Designing a minibinder against a blue copper protein domain

The surface covered by the binder was a patch of loops and short helices on a bacterial blue (type 1) copper domain-containing protein. It offered several methionines and other nonpolar side chains, bordered by polar and acidic groups. The binder, 72 residues long, lay across it with two helices. Every gain, loss and tie described here is a computational estimate, and the structures were likewise modelled rather than measured.

Target sequence: MKKIAILSLLSLSLIACGGEAEKKEDSKMTIGGNETEVKDEKSTESTEEENGVIQLSLEGNDQMKYNKKRLRAKAGAEVELTFKHVGEMSKQAMGHNFVLLKKGTDIMAFGEKAAGAVDNDYIPQDTYEVIVHTEMLGGGESTVLKFTAPTEKGEYDFICSFPGHVALMKGKFIVN

Starting binder, the initial lead: QQRRRRRRRRRRLKNILFKIIQQFMMILQRLQYEVEKINPGDEEESEEIEKIEKIMKIFIDLKKIIEKIFSQ

Backbone model:
């Protein structure tokens, strides 16, 4: 049944995708998809500081998406991240969190491991890969995460660790 | 007491359905990652990614329906 089950999954994929997707590929020669990512170019460049604390915001929705793909903080700065679930679906069906990972983390392998941590808001026990994380939110909930940005400059991945979300719910936390 | 048992069974069934759907979504996200790895930035890759995302949307909608059915 293993090969037949795999073929059935692939057939389902092809059937659902075959009807519509071919109409809308714009050539992306303009700077690597810079234009198609509407949200993070103009608004996230203006970081807000209050009393030396960097104010960031992020939303997750019922379409399994964050509203931003980039967040920025100065190395070692204090950060206040406001994270909101702006959808209506329950935590059990469409839970979202913000999980900031150390540099070089394999985010797909992490997400697969995280899916087994059912009793810990999908944060693996004793993982050193996580720098900070929020609790898991259901629709209409929000939280504030206060943390110190990493001191090592560079790009860090942030993800949602809810099962099946990491491929579409990921972004870069840019420390400079 | 009988009512409490029925509510537990419905909750268990709902959780099993979500678990099954989430397993399919995890397979699809791995597939998306592998497609991106083979031909990063290719036009054909973008079409495959869009197809996978459409299938993901179907599973999200299915979870919405399941939630509605089991919340009665």
């Amino acid at each position: 049944m293993k090969k037949i089950a795999i073929l059935s999954l692939l057939s389902l994929s092809l059937i659902a995708c075959g009807g519509e997707a071919e109409k809308k590929e714009d050539s992306k020669m303009t700077i690597g998809g810079n234009e198609t990512e509407v949200k993070d170019e103009k608004s996230t460049e203006s970081t807000e500081e209050e009393n030396g604390v960097i104010q960031l915001s992020l939303e997750g929705n019922d379409q399994m998406k964050y509203n931003k793909k980039r967040l920025r903080a100065k190395a070692g700065a204090e950060v206040e991240l406001t994270f909101k679930h702006v959808g209506e679906m329950s935590k059990q069906a469409m839970g979202h969190n913000f999980v900031l990972l150390k540099k070089g983390t394999d985010i797909m392998a992490f997400g697969e491991k995280a899916a087994g941590a059912v009793d810990n808001d999908y944060i693996p026990q004793d993982t050193y890969e996580v720098i900070v994380h929020t609790e898991m939110l259901g629709g209409g909930e929000s939280t504030v995460l206060k943390f110190t940005a990493p001191t090592e400059k560079g790009e860090y991945d942030f993800i949602c660790s809810f099962p099946g979300h990491v491929a579409l719910m990921k972004g870069k936390f840019i420390v400079n | 007491q009988q009512r409490r048992r029925r509510r537990r069974r419905r909750r268990r069934l709902k959780n099993i359905l979500f678990k099954i759907i989430q397993q399919f979504m995890m397979i699809l996200q791995r597939l998306q990652y592998e497609v991106e790895k083979i031909n990063p930035g290719d036009e054909e890759e973008s079409e495959e990614i869009e197809k996978i995302e459409k299938i993901m949307k179907i599973f999200i909608d299915l979870k919405k329906i399941i939630e509605k059915i089991f919340s009665q």

Below, binder residues are identified by position, while labels such as M64 always refer to the target.

The first variant replaced M with F at position 26, R with E at 30, I with V at 55 and I with L at 58. The methionine had rested against E112, A115 and P163, the arginine had formed a salt bridge with E112, and neither isoleucine had a steady contact. It scored far below the starting design. No reliable pose emerged, possibly because an acid now faced E112 and a rigid ring had displaced a flexible chain.

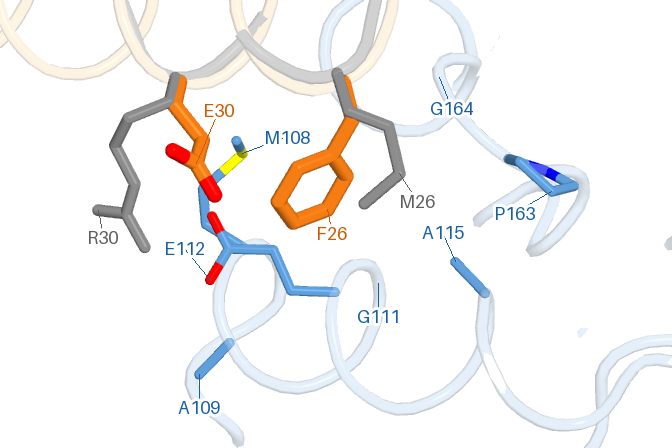
M to F at position 26 and R to E at 30, overlaid on the earlier pose near E112, A115 and P163, with old side chains gray, new ones orange and target residues blue. Only one of the repeated predictions is pictured each time, with dashes for its possible hydrogen bonds; the text follows the consensus of the predictions, so the two can differ.

Next came N to A at position 15, Y to L at 33, K to E at 51 and E to L at 53. Only the tyrosine, on M108, and the glutamate, on L168, had held steady contacts. The variant fell far below the current lead. Both leucines kept those partners, and position 29 lost its packing on G164, which hardly explained so large a drop.

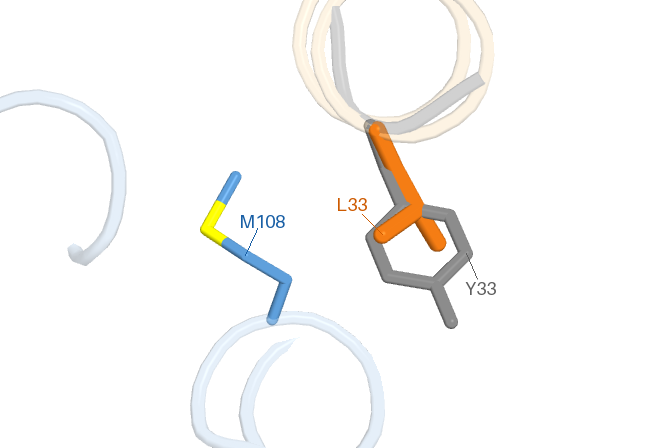
Y to L at position 33, beside M108.

Another variant combined Q to H at position 22, M to F at 56, K to A at 63 and K to Y at 64. The old residues had touched, respectively, F162, L168, A93 (including a backbone hydrogen bond), and D62 with M89. It scored above the current lead and took its place. In a shifted pose, the histidine bonded to the Q92 backbone and lay against F162 and P163, the phenylalanine spanned M64, A167 and L168, and the tyrosine bonded to E88 while resting on M89. The alanine made little contact, but positions 29 and 32 gained backbone bonds to G164 and A167. Broader coverage of the nonpolar patch probably helped, though no single replacement could be credited.

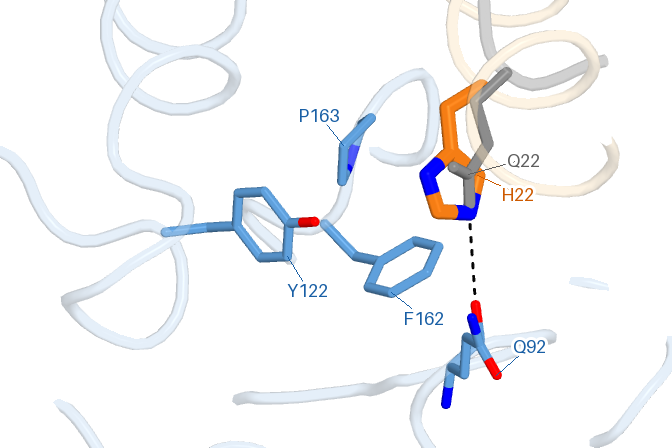
Q to H at position 22, with Q92, F162 and P163.

That design then received K to N at position 14, E to A at 43, E to T at 53 and A to I at 63. The lysine had grazed Q92, position 43 had been free, position 53 had rested on L168, and the alanine had brushed M89 and A93. The result scored below the current lead. The isoleucine packed on A93 and position 68 gained a salt bridge with E88, but the threonine left L168. Position 22 also lost P163 and moved its bond from Q92 to A93, so the extra bulk at 63 may have disturbed the fit.

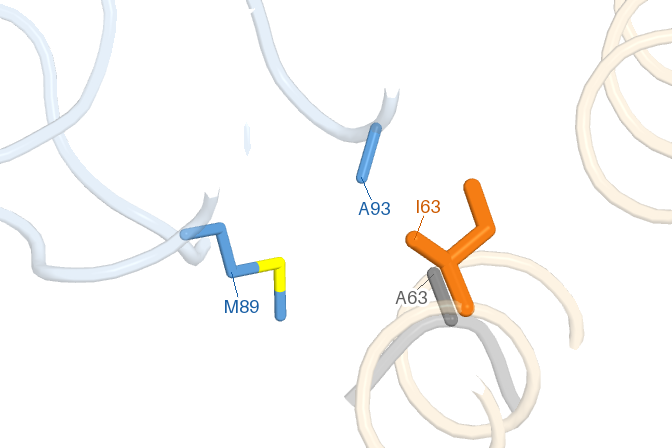
A to I at position 63, near M89 and A93.

The following replacements were K to R at position 14, N to T at 15, E to I at 36 and E to D at 67. The lysine had grazed Q92 and the asparagine had bonded to it; position 36 had brushed K170, and position 67 had bonded to the side chain and backbone of S90. This variant scored about level with the current lead. The arginine took over the bond to Q92 and the aspartate kept both bonds to S90, suggesting a roughly even exchange.

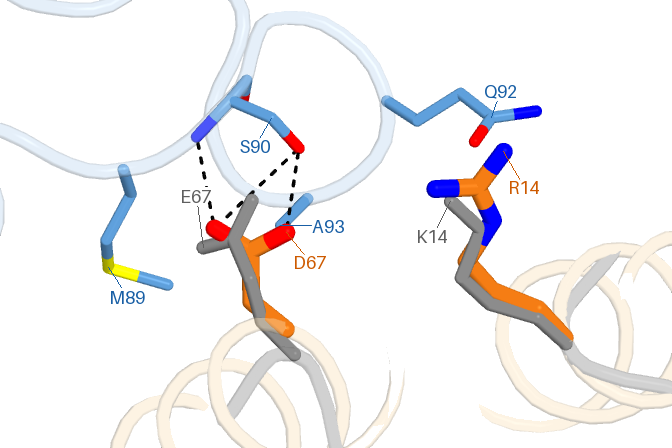
E to D at position 67 and K to R at 14, with S90, Q92 and A93.

E to D at position 67 appeared again, with Q to K at 32, K to E at 54 and I to G at 55. Besides the glutamate's hold on S90, the glutamine had bonded to the A167 backbone; the other two had no steady partner. Scoring above the current lead, this variant was carried forward. The aspartate held S90 and packed on A93, while the lysine kept the A167 bond despite the like charge of nearby K170. These contacts did not explain the gain, especially as the aspartate had just appeared in a tie.

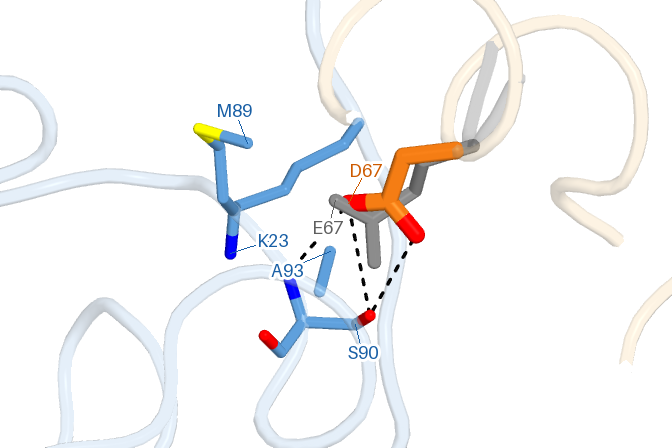
E to D at position 67, with M89, S90 and A93.

The next variant carried M to P at position 25, M to Q at 26, E to S at 48 and F to W at 56. Position 25 had packed on M64, 26 on E112, A115 and P163, and 56 on M64, A167 and L168, while 48 had been free. It scored far below the current lead. The tryptophan kept all three partners, but the proline moved to G164, the glutamine retained only P163, and position 29 lost G164. Proline, lacking a backbone NH, probably distorted the first helix.

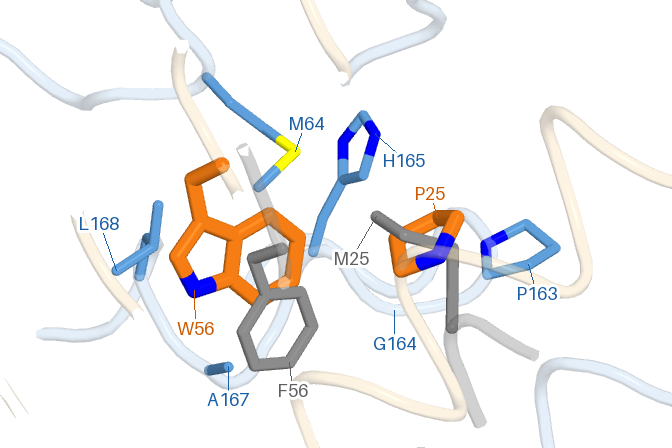
F to W at position 56 and M to P at 25, with M64, G164, A167 and L168.

F to M at position 18 was then tried with E to M at 48, I to H at 60 and D to Q at 67. The phenylalanine had covered Q92 and A93, the isoleucine M64 and M94, and the aspartate had gripped S90; position 48 had no partner. The score came in far below the current lead's. The histidine added a bond to H165, but the glutamine lost the S90 bonds and position 18 lost A93. Those losses, or a polar ring between two methionines, were plausible causes.

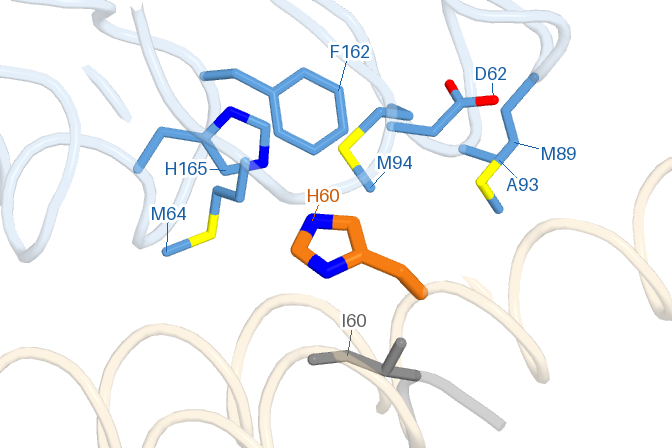
I to H at position 60, with M64, M94 and H165.

A further variant brought H to Q at position 22, K to L at 32, D to N at 61 and Y to W at 64. The histidine, lysine and tyrosine had bonded to Q92, A167 and E88 respectively, and the aspartate had been free. It scored about the same as the current lead. All three bonds disappeared, but packing on F162, P163 and M89 survived, the leucine reached L168, and position 29 traded its G164 bond for bonds to the H165 and V166 backbone. The new contacts may have offset the losses.

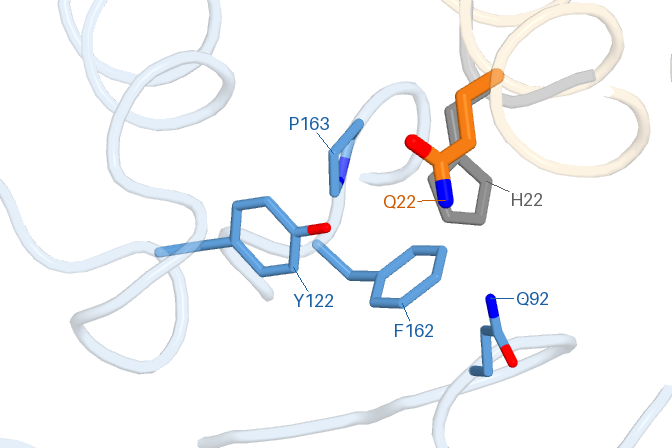
H to Q at position 22, with Q92, F162 and P163.

Then came M to L at position 26, I to L at 58, D to A at 67 and K to L at 68. The methionine had lain on E112, A115 and P163, the aspartate had held S90, the lysine had grazed E88, and the isoleucine had been free. This combination scored far below the current lead, and no dependable pose was found. Alanine's side chain cannot hydrogen-bond to S90, and branched leucine may have fitted the methionine's site poorly.

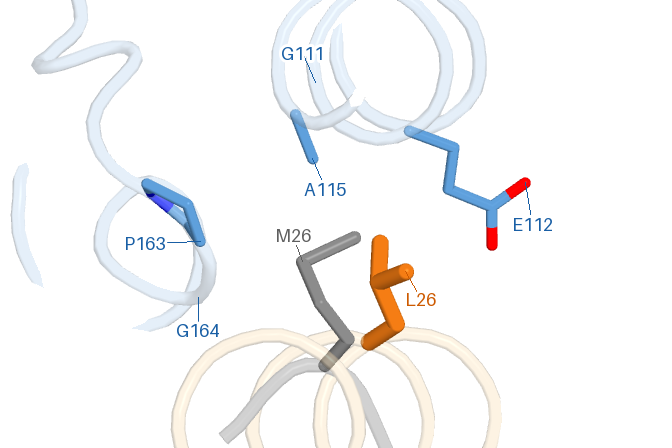
M to L at position 26, overlaid on the earlier pose near E112, A115 and P163.

I to R at position 58, Y to F at 64, I to L at 65 and D to S at 67 followed. Neither isoleucine had a steady contact, whereas the tyrosine and aspartate had bonded to E88 and S90. The variant landed far below the current lead. It could not be placed with confidence, perhaps because two neighbouring polar attachments were weakened together, or because arginine disrupted the binder's own packing.

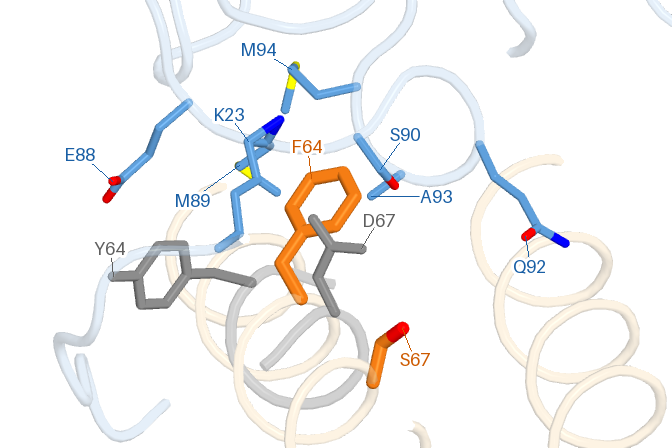
Y to F at position 64 and D to S at 67, overlaid on the earlier pose near E88, M89 and S90.

Another set joined F to M at position 18, L to M at 31, D to N at 61 and D to S at 67. Position 18 had covered Q92 and A93, and 67 had held S90; the others had no steady partner. It scored below the current lead. Position 31 reached L10, but the serine made no bond to S90, and positions 15, 18 and 22 all lost Q92. A looser hold on that loop was the likely cost.

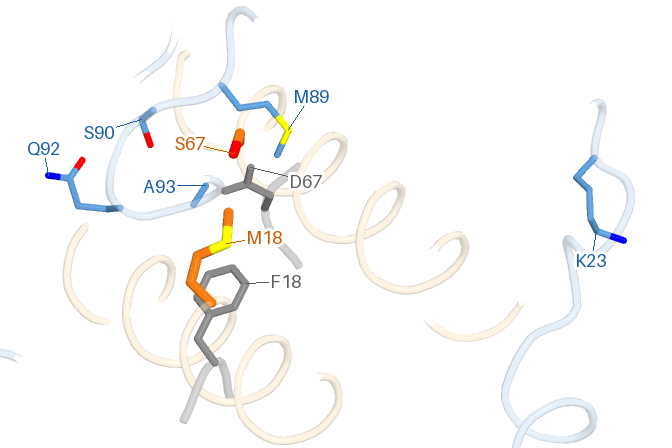
D to S at position 67 and F to M at 18, with S90, Q92 and A93.

The next replacements were Y to L at position 33, I to V at 58, D to N at 61 and Y to R at 64. Only the tyrosines had steady contacts, the first with M108 and the second with E88 and M89. The variant roughly tied with the current lead. The leucine stayed on M108, the arginine stayed on M89, and position 29 gained backbone bonds to H165 and V166. Neither ring seemed essential, so leucine at 33 alone was unlikely to explain the second variant's drop.

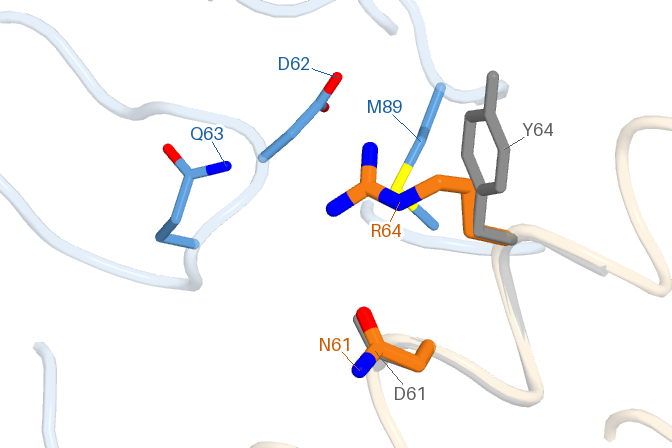
Y to R at position 64 and D to N at 61, with D62, Q63 and M89.

H to L at position 22 came with E to H at 48, F to V at 56 and A to V at 63. The histidine had bonded to Q92, the phenylalanine had spanned M64, A167 and L168, the alanine had brushed M89 and A93, and the glutamate had been free. Together they scored far below the current lead. The leucine kept F162 and P163 without the bond, and valine at 63 packed on M89 and A93, but valine at 56 scarcely reached the target. Underfilling that nonpolar site probably mattered.

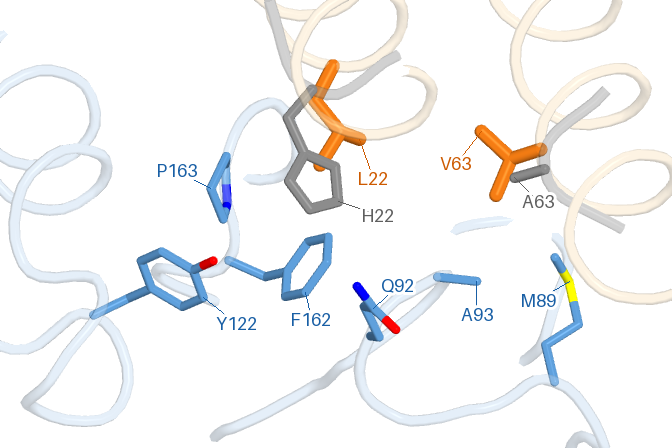
H to L at position 22 and A to V at 63, with M89, Q92, A93, F162 and P163.

A variant with H to Y at position 22, N to S at 39, E to D at 53 and Y to H at 64 came next. Position 22 had touched Q92, F162 and P163, 53 had touched L168, and 64 had touched E88 and M89; 39 had been free. Its score was about even with the current lead's. The new tyrosine reproduced the contacts at 22 and the histidine kept M89, suggesting that these rings could substitute, even with the E88 bond gone and L168 only grazed by 53.

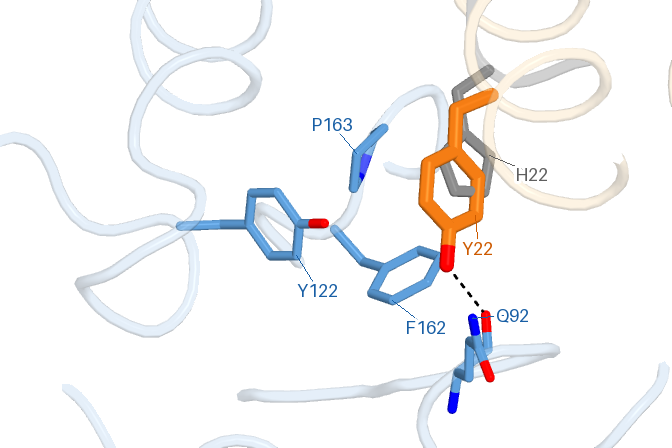
H to Y at position 22, with Q92, F162 and P163.

F to L at position 18 was combined with R to Q at 30, K to R at 32 and F to Y at 56. The old residues had, respectively, covered Q92 and A93, paired with E112, bonded to A167, and spanned M64, A167 and L168. The variant scored below the current lead. The leucine and tyrosine kept their partners, the tyrosine added a bond to the G164 backbone, and position 36 paired with K170. Losing the E112 salt bridge, the A167 bond and position 22's hold on Q92 and P163 may have outweighed those gains.

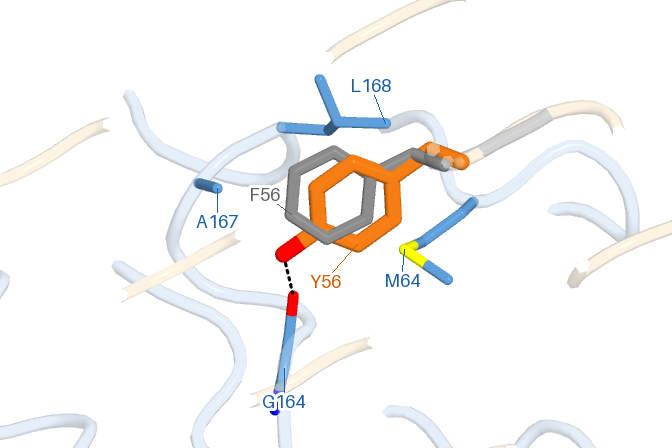
F to Y at position 56, with M64, G164, A167 and L168.

The best design overall was the sixth variant, which scored above the start and had a confidently predicted interface. It carried histidine at 22, lysine at 32, glutamate at 54, glycine at 55, phenylalanine at 56, alanine at 63, tyrosine at 64 and aspartate at 67.

Final sequence: QQRRRRRRRRRRLKNILFKIIHQFMMILQRLKYEVEKINPGDEEESEEIEKIEEGFKIFIDLAYIIDKIFSQ

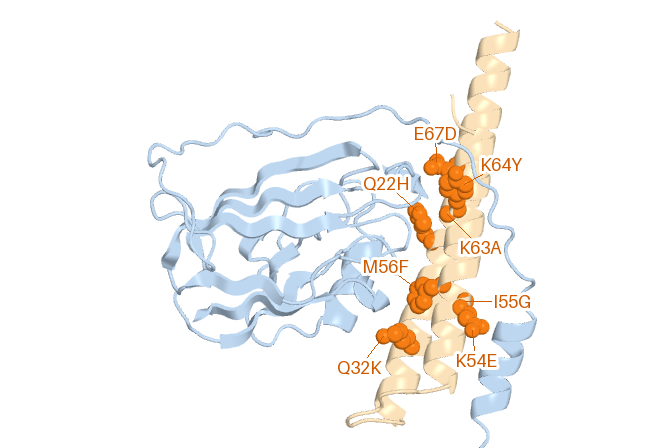
The final complex, with the target pale blue, the binder pale orange and side chains that differ from the start as orange spheres.

The predictions favored a nonpolar centre with polar attachments around it, although replacements always came in groups and individual preferences remain inferences. At the centre, they favored phenylalanine at 56 over M64, A167 and L168, isoleucine at 60 on M64 and M94, methionines at 25 and 26, and phenylalanine at 18 against Q92 and A93. Around it, they favored an acid at 67 for S90, arginine at 30 for E112, and glutamine at 29 for the backbone around G164. Position 22 accepted histidine, tyrosine or glutamine, position 64 accepted several large side chains resting on M89, and 32 and 33 tolerated leucine. Changes to avoid, on these predictions, were giving up the acid at 67 or the arginine at 30, replacing methionine at 26, putting proline in the first helix, shrinking 56 to valine and enlarging the alanine at 63 to a branched side chain.